A minibinder against a Desulfovibrio ArsR family regulator

A tyrosine, the only aromatic side chain in the site, stands at one edge of a shallow-looking run of mostly small and aliphatic residues on this ArsR family transcriptional regulator from Desulfovibrio. The site is largely helical, and the starting design was a helical minibinder of 94 residues. All the structures and binding effects described here were computed, and none was measured in a laboratory.

Target sequence: MSFQTVLAEDRRLCILRLLSGSPGREANHYVLKTALQSLGHAVSHDVVKGDLAWLDAQGLVATSDKSDVTVATLRAYGQDVADGVASVPGVKRPMPGE

Starting design: DKNDFEKIKIKLEVLKILIKTSMLSAESLKALLEKVKEFIEEEELSEEEWEEIIEDLRDLIKEANEFKVSKEIREILEEYLEIFEEMEKERKKQ

In silico complex, binder last:
Amino acid sequence: MSFQTVLAEDRRLCILRLLSGSPGREANHYVLKTALQSLGHAVSHDVVKGDLAWLDAQGLVATSDKSDVTVATLRAYGQDVADGVASVPGVKRPMPGE
Amino acid sequence: DKNDFEKIKIKLEVLKILIKTSMLSAESLKALLEKVKEFIEEEELSEEEWEEIIEDLRDLIKEANEFKVSKEIREILEEYLEIFEEMEKERKKQ
Repeated sequence: MSFQTVLAEDRRLCILRLLSGSPGREANHYVLKTALQSLGHAVSHDVVKGDLAWLDAQGLVATSDKSDVTVATLRAYGQDVADGVASVPGVKRPMPGE
Repeated sequence: DKNDFEKIKIKLEVLKILIKTSMLSAESLKALLEKVKEFIEEEELSEEEWEEIIEDLRDLIKEANEFKVSKEIREILEEYLEIFEEMEKERKKQ
């Protein structure tokens, strides 16, 4: 597994956990990018939007786009993955006690 | 393009999320609050905008106490509240 793959899997778990703590379980990509940067994931808008599209394709989040702003909402399945109740290849598994 | 006030509000929102999810480190807290301070120094905020920022920071402290974050994080939040309140007072004297 490449270092970039490990980083992307961790970043995607961070996104799910951030959404879980967001009002209405939703956040726009500007909020997510800023939060990810403070967590050590300094990535472009395009990388964040790509992760959101990927998570949407897996049924973990719902996305909508308005005026170049992507809003992501956490689905029930995404909450299960964030909590470690379910797992999806491409998302880091939370460690026990996380 | 977002103005500096919007950039401040995004950072305060991020802090709320990081507190609730237990993902906030002292280092990240300081970095985000220093960026907020920089924007405040560069932007001429209205009285209403100042009130909003101060209330948001007070709300962060209330949530930090509720979610029992570390003493270090609470102390940093209190320190920056004092800094921002002093900056507001200095702006009103002008």

The binder's first helix supplied most of the initial interface. Its Ile10 and Val14 lay against target Val31 and Thr34, with Val14 also reaching Ala35. Binder Ile17 met target Leu18 and Ser22, and binder Leu18 met target Leu39. In the following loop, binder Met23 rested on target Cys14, Arg17, Leu18 and Leu39, while Ser28, in the binder's second helix, hydrogen-bonded to the backbone of target Ser38.

Round 1 tried E13S/S28K, and predicted binding was much weaker than for the starting design. Binder position 13 gave up a glancing contact with target Val31, but Lys28 kept the backbone hydrogen bond to target Ser38, and binder Lys20 settled against target Gly21. Such modest changes did not explain the drop.

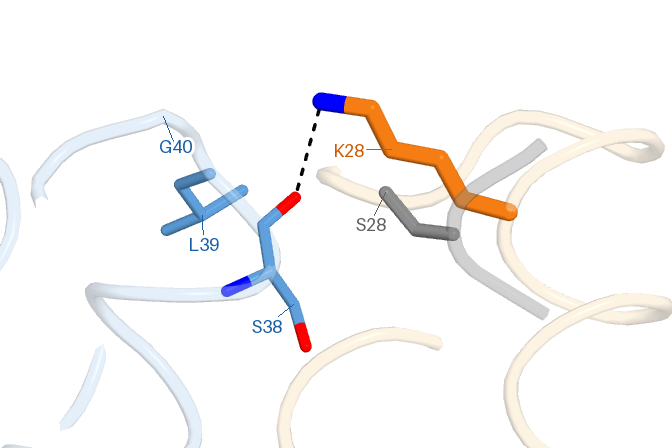
S28K beside target Ser38, Leu39 and Gly40, with the old side chain in gray, the new one in orange and target residues in blue. Here and below, any dashes link polar atoms that lie close in one sampled model; the discussion ignores those that don't recur across predictions.

Round 2, E13L/I17T, was strongly disfavored by the calculation, which found no reliable binding arrangement. Binder Ile17 had covered target Leu18 and Ser22, and a smaller, more polar threonine would probably cover the leucine poorly. Leu13 may also have contributed.

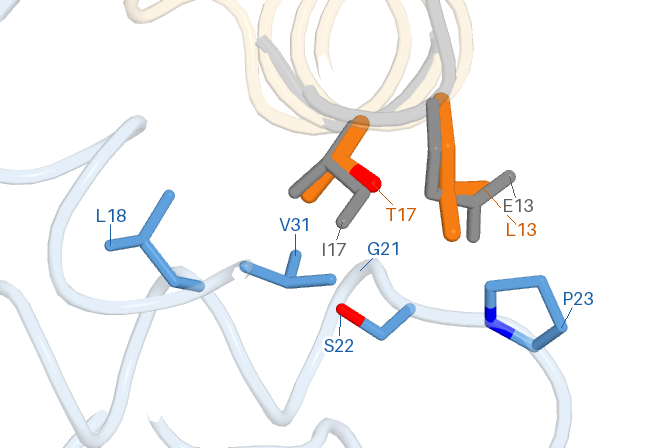
I17T and E13L near target Leu18, Ser22 and Val31.

In round 3, L18E/T21N/S28T/L32N made the design far less likely to bind, by the model, and its position on the target became uncertain. Binder residues 21 and 32 had only brushed the surface, and Ser28 had supplied a hydrogen bond. The likeliest liability was glutamate at 18, which put a charge where leucine had met target Leu39.

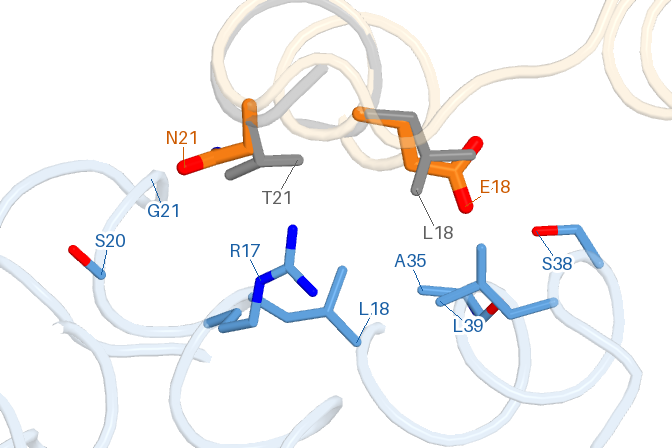
T21N and L18E near target Arg17, Gly21 and Leu39, with the variant laid onto the earlier design's pose.

Round 4 introduced K2L/E13D, and the predicted effect was positive. Lys2, in the binder's N-terminal tail, had made no lasting contact, whereas leucine lay against target Tyr30. The shorter Asp13 no longer grazed target Val31, and binder Met23 lost touch with target Leu18. A nonpolar side chain on the tyrosine ring was a plausible source of the gain, although the two substitutions were not separated. Both were carried forward in what became the current lead.

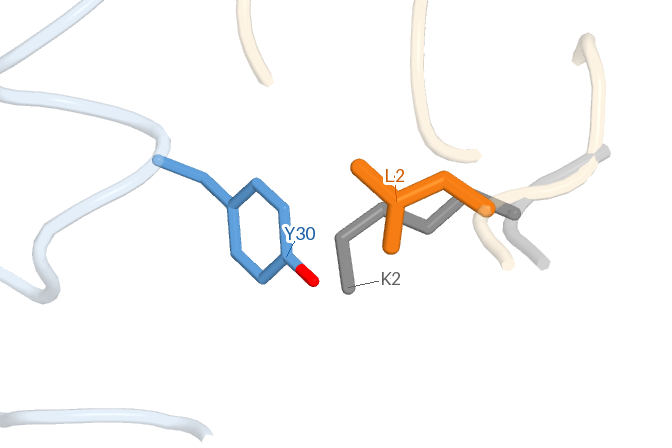
K2L beside target Tyr30.

V14Y/L18Q, in round 5, was expected to reduce affinity sharply and yielded no trustworthy complex. Binder Val14 had nestled among target Val31, Thr34 and Ala35, where a tyrosine was probably too large. Glutamine at 18 also offered a polar amide to target Leu39 in place of hydrocarbon.

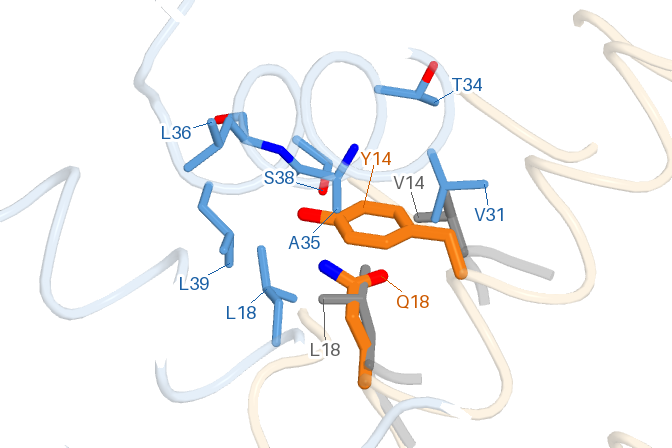
V14Y and L18Q near target Val31, Thr34, Ala35 and Leu39, with the variant laid onto the earlier design's pose.

For D1F/L2V/T21R/S28A, in round 6, the predicted effect was strongly negative. Binder Phe1 only skimmed target Tyr30, as aspartate had, and Val2 kept the contact with that ring. Binder Arg21 reached target Ser20 and Gly21, and Lys20 also met Gly21, but the new arginine brought its positive charge close to target Arg17. Ala28, having no hydroxyl, lost the hydrogen bond to target Ser38. Repulsion and the missing bond could both have mattered.

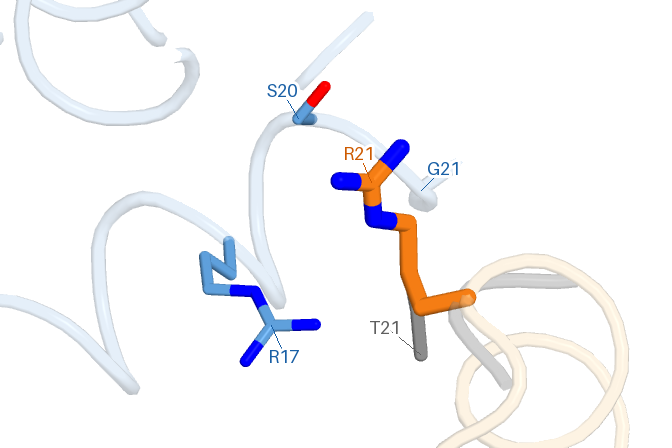
T21R beside target Arg17, Ser20 and Gly21.

Round 7 tested L2M/L18W, which the calculation heavily disfavored. The binder could not be placed with confidence. Both side chains stayed hydrophobic, so hydrophobicity alone was apparently insufficient. Tryptophan may have been too bulky for the spot beside target Leu39, though the replacement of the leucine on target Tyr30 could have shared the blame.

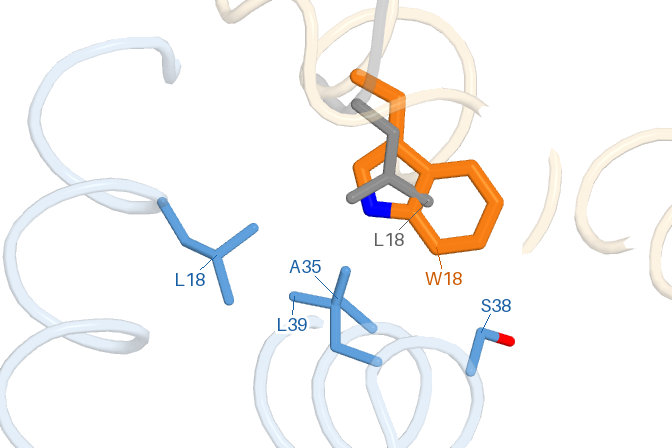
L18W near target Leu18, Ala35, Ser38 and Leu39.

With L2F/I17R/L18S/M23Q, round 8 gave far weaker predicted binding and no convincing orientation. Besides changing the residue on target Tyr30, it put charged or polar groups at three binder positions that had covered target Leu18 and Leu39. Burying such groups against leucines costs them their hydration with little in return, which probably contributed.

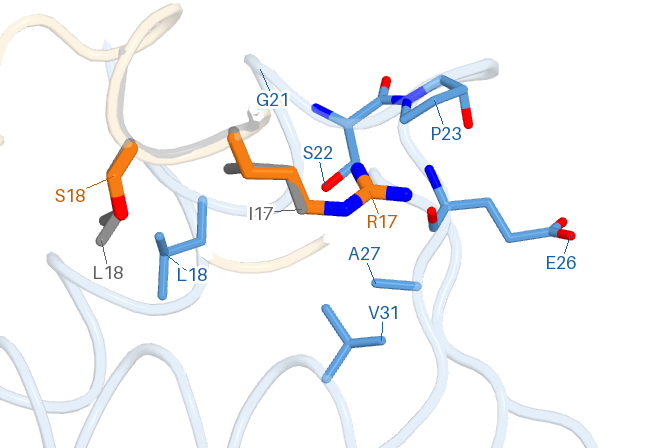
I17R and L18S near target Leu18, Gly21 and Ser22, with the variant laid onto the earlier design's pose.

Round 9, I10W/I17T/K20R/M23N, was much less likely to bind, by the model, and again the docking was unresolved. A large indole replaced the isoleucine that had fitted against target Tyr30, Val31 and Thr34. Binder positions 17 and 23 became smaller and more polar, while the substitution at 20 conserved a charge at the rim. No single cause could be picked out.

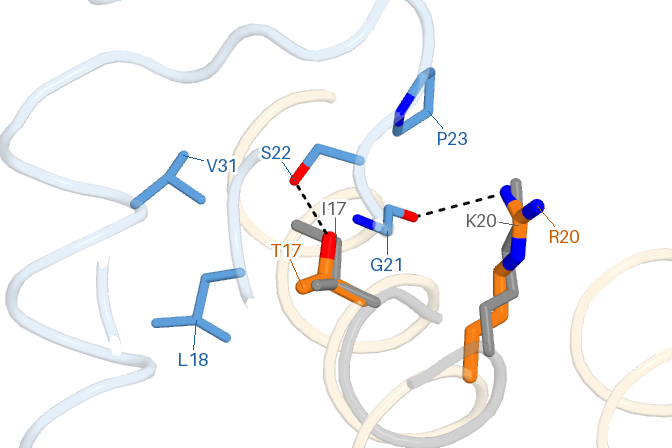
I17T and K20R near target Leu18, Gly21 and Ser22.

In round 10, S28Q/E63A was expected to reduce affinity greatly. Binder Gln28 only brushed target Ser38 and Leu39 and lacked the serine's backbone hydrogen bond, although binder Met23 regained target Leu18. Position 63, in the binder's third helix, had no persistent target contact in either form. The lost bond was the visible suspect, but round 1 had kept it and also fared badly, so the bond alone could not account for every result at 28.

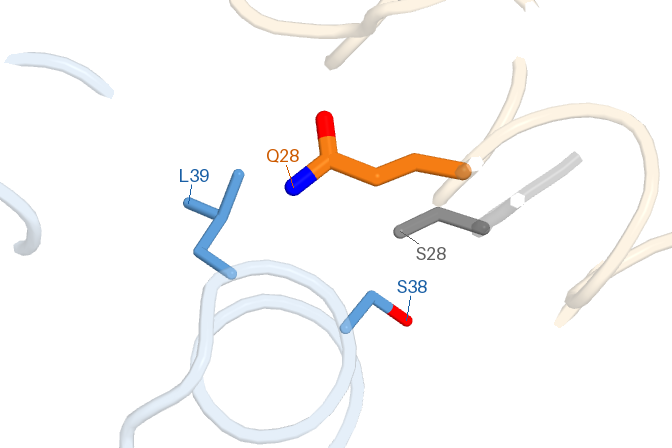
S28Q beside target Ser38 and Leu39.

Round 11 combined K11F/V14I/S28K/L32I, with a large negative predicted effect. Binder Phe11 gained a contact with target Thr34, Lys28 both touched and hydrogen-bonded to target Ser38, and Thr21 formed a backbone hydrogen bond to target Arg17. Binder Ile32 stayed marginal. However, Ile14 no longer reached target Val31, and binder Ile10 came away from both Tyr30 and Val31. The added bulk may have lifted that end of the helix.

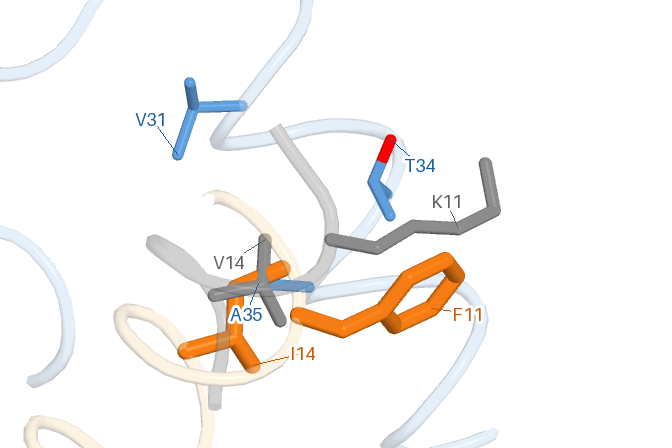
V14I and K11F beside target Val31, Thr34 and Ala35.

Predicted binding was also much weaker for L2Y/I17L/K20L/M23Q in round 12, where no dependable complex emerged. Leucine at binder position 17 kept the chemistry facing target Leu18 but altered the branching, and glutamine removed the methionine that had rested on target Arg17 and Leu39. With positions 2 and 20 changing too, this was no clean test of either.

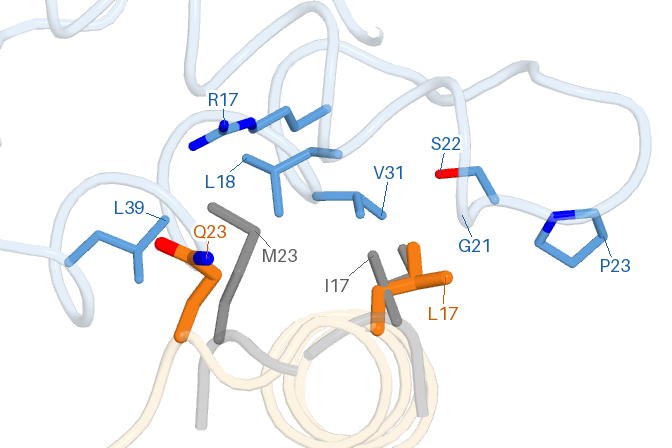
I17L and M23Q near target Arg17, Leu18, Ser22 and Leu39, with the variant laid onto the earlier design's pose.

The calculation strongly disfavored K11L/I17E in round 13. The binder shifted, so that its Glu17 hydrogen-bonded to target Asn28 and its Leu11 met target Ser67. Binder Leu2 and Ile10 both left target Tyr30, and Ile10 left Val31 as well. Presumably the carboxylate was ill suited to the isoleucine's old place on target Leu18, and the new contacts did not repay the losses.

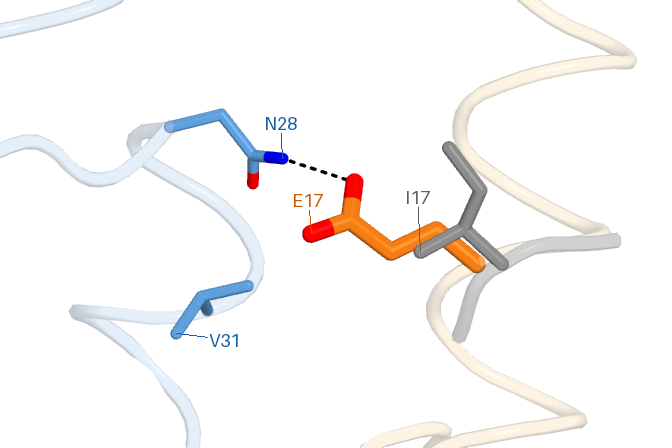
I17E near target Asn28 and Val31, with the old binder laid onto the new pose.

Round 14 brought in V14A/L15V/T21I/E48K, which was expected to enhance affinity. Binder Thr21 had only grazed target Arg17 and Gly21, whereas isoleucine packed against Arg17 and Leu18, offering hydrocarbon to the arginine's aliphatic stem without adding a charge. Binder Ala14 kept target Thr34 and Ala35 but released Val31. Binder Asp13 now met Val31 and binder Leu18 gained Ala35, while Ile10 lost target Thr34 and Met23 lost target Arg17. Binder positions 15 and 48 made no sustained target contact before or after. The small alanine may have let the helix settle as Ile21 extended the nonpolar patch, but neither was tested alone. All four substitutions passed into the current lead.

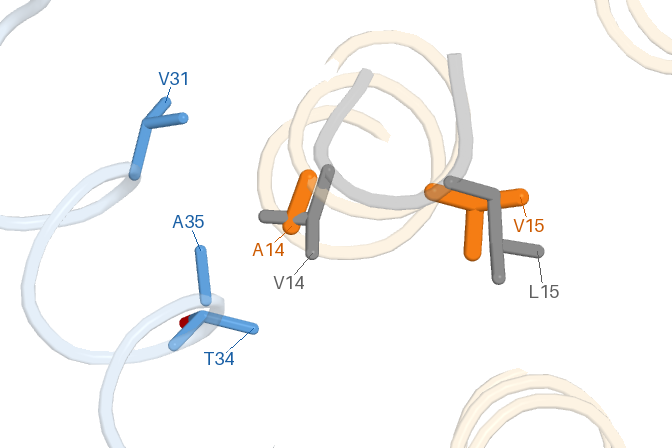
V14A and L15V near target Val31, Thr34 and Ala35.

Round 15, I10N/M87L, left the design less likely to bind, by the model. Binder Asn10 kept the contacts with target Tyr30 and Val31 and added hydrogen bonds to the Val31 backbone and to Thr34. Position 87, in the binder's fourth helix, stayed clear of the target. The new bonds may not have covered the cost of taking an amide out of water.

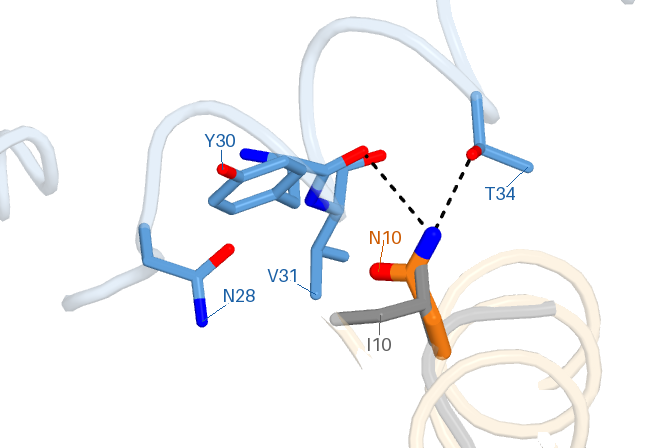
I10N beside target Asn28, Tyr30, Val31 and Thr34.

Round 16 paired the same asparagine with a different partner, I10N/R74M, and the predicted effect was strongly negative. This time binder Asn10 kept only target Val31, with neither the Tyr30 contact nor the hydrogen bonds. Binder position 74 stayed off the interface, so the contacts did not reveal why the asparagine sat differently. Together the two rounds suggested that isoleucine suited this spot better.

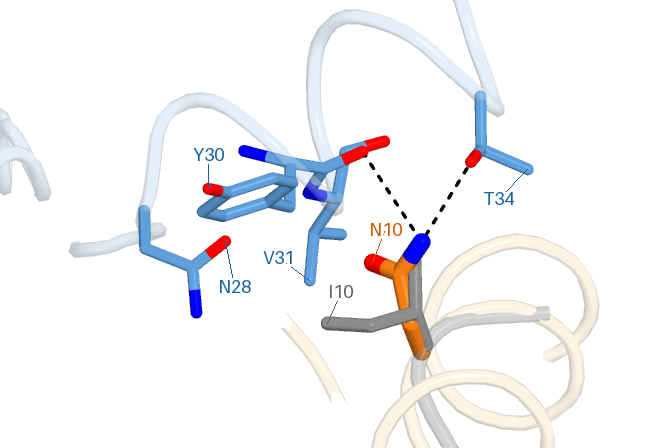
I10N with target Asn28, Tyr30, Val31 and Thr34 around it.

The best design overall was that of round 14, carrying K2L/E13D/V14A/L15V/T21I/E48K. Its predicted binding was stronger than that of the starting design, and its interface was modelled with confidence.

Final design: DLNDFEKIKIKLDAVKILIKISMLSAESLKALLEKVKEFIEEEELSEKEWEEIIEDLRDLIKEANEFKVSKEIREILEEYLEIFEEMEKERKKQ

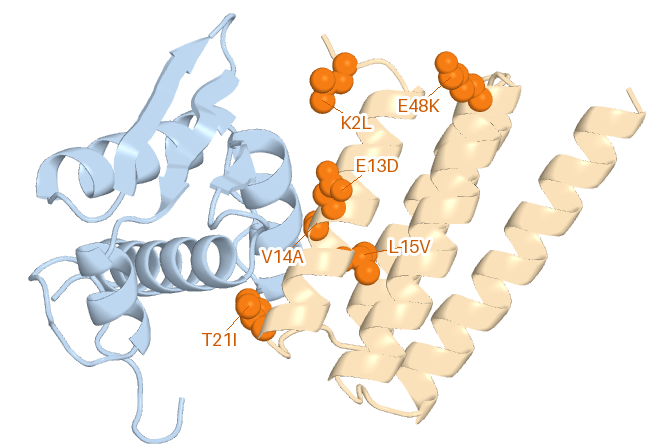
The whole final complex, with the target in pale blue, the binder in pale orange and the side chains that differ from the start as orange spheres.

The predictions favored a strip of modestly sized nonpolar side chains along the binder's first helix and its flanking loops. At one end, binder Leu2 and Ile10 covered target Tyr30, with Ile10 and Asp13 meeting Val31. In the middle, a small residue at binder position 14 suited target Thr34 and Ala35. Binder Ile17 and Ile21 covered target Leu18, with Ile21 also on Arg17, and binder Leu18 and Met23 covered target Leu39. Serine at binder position 28 supplied a hydrogen bond to the backbone of target Ser38, and no variant replacing it was favored.

The calculations disfavored designs with large aromatics at binder positions 10, 14 or 18, polar or charged residues at 10, 17, 18 or 23, or a positive charge at 21 beside target Arg17. Because every substitution came with others, these preferences remained inferences, but new hydrogen bonds never rescued a design in which the nonpolar strip had been disturbed.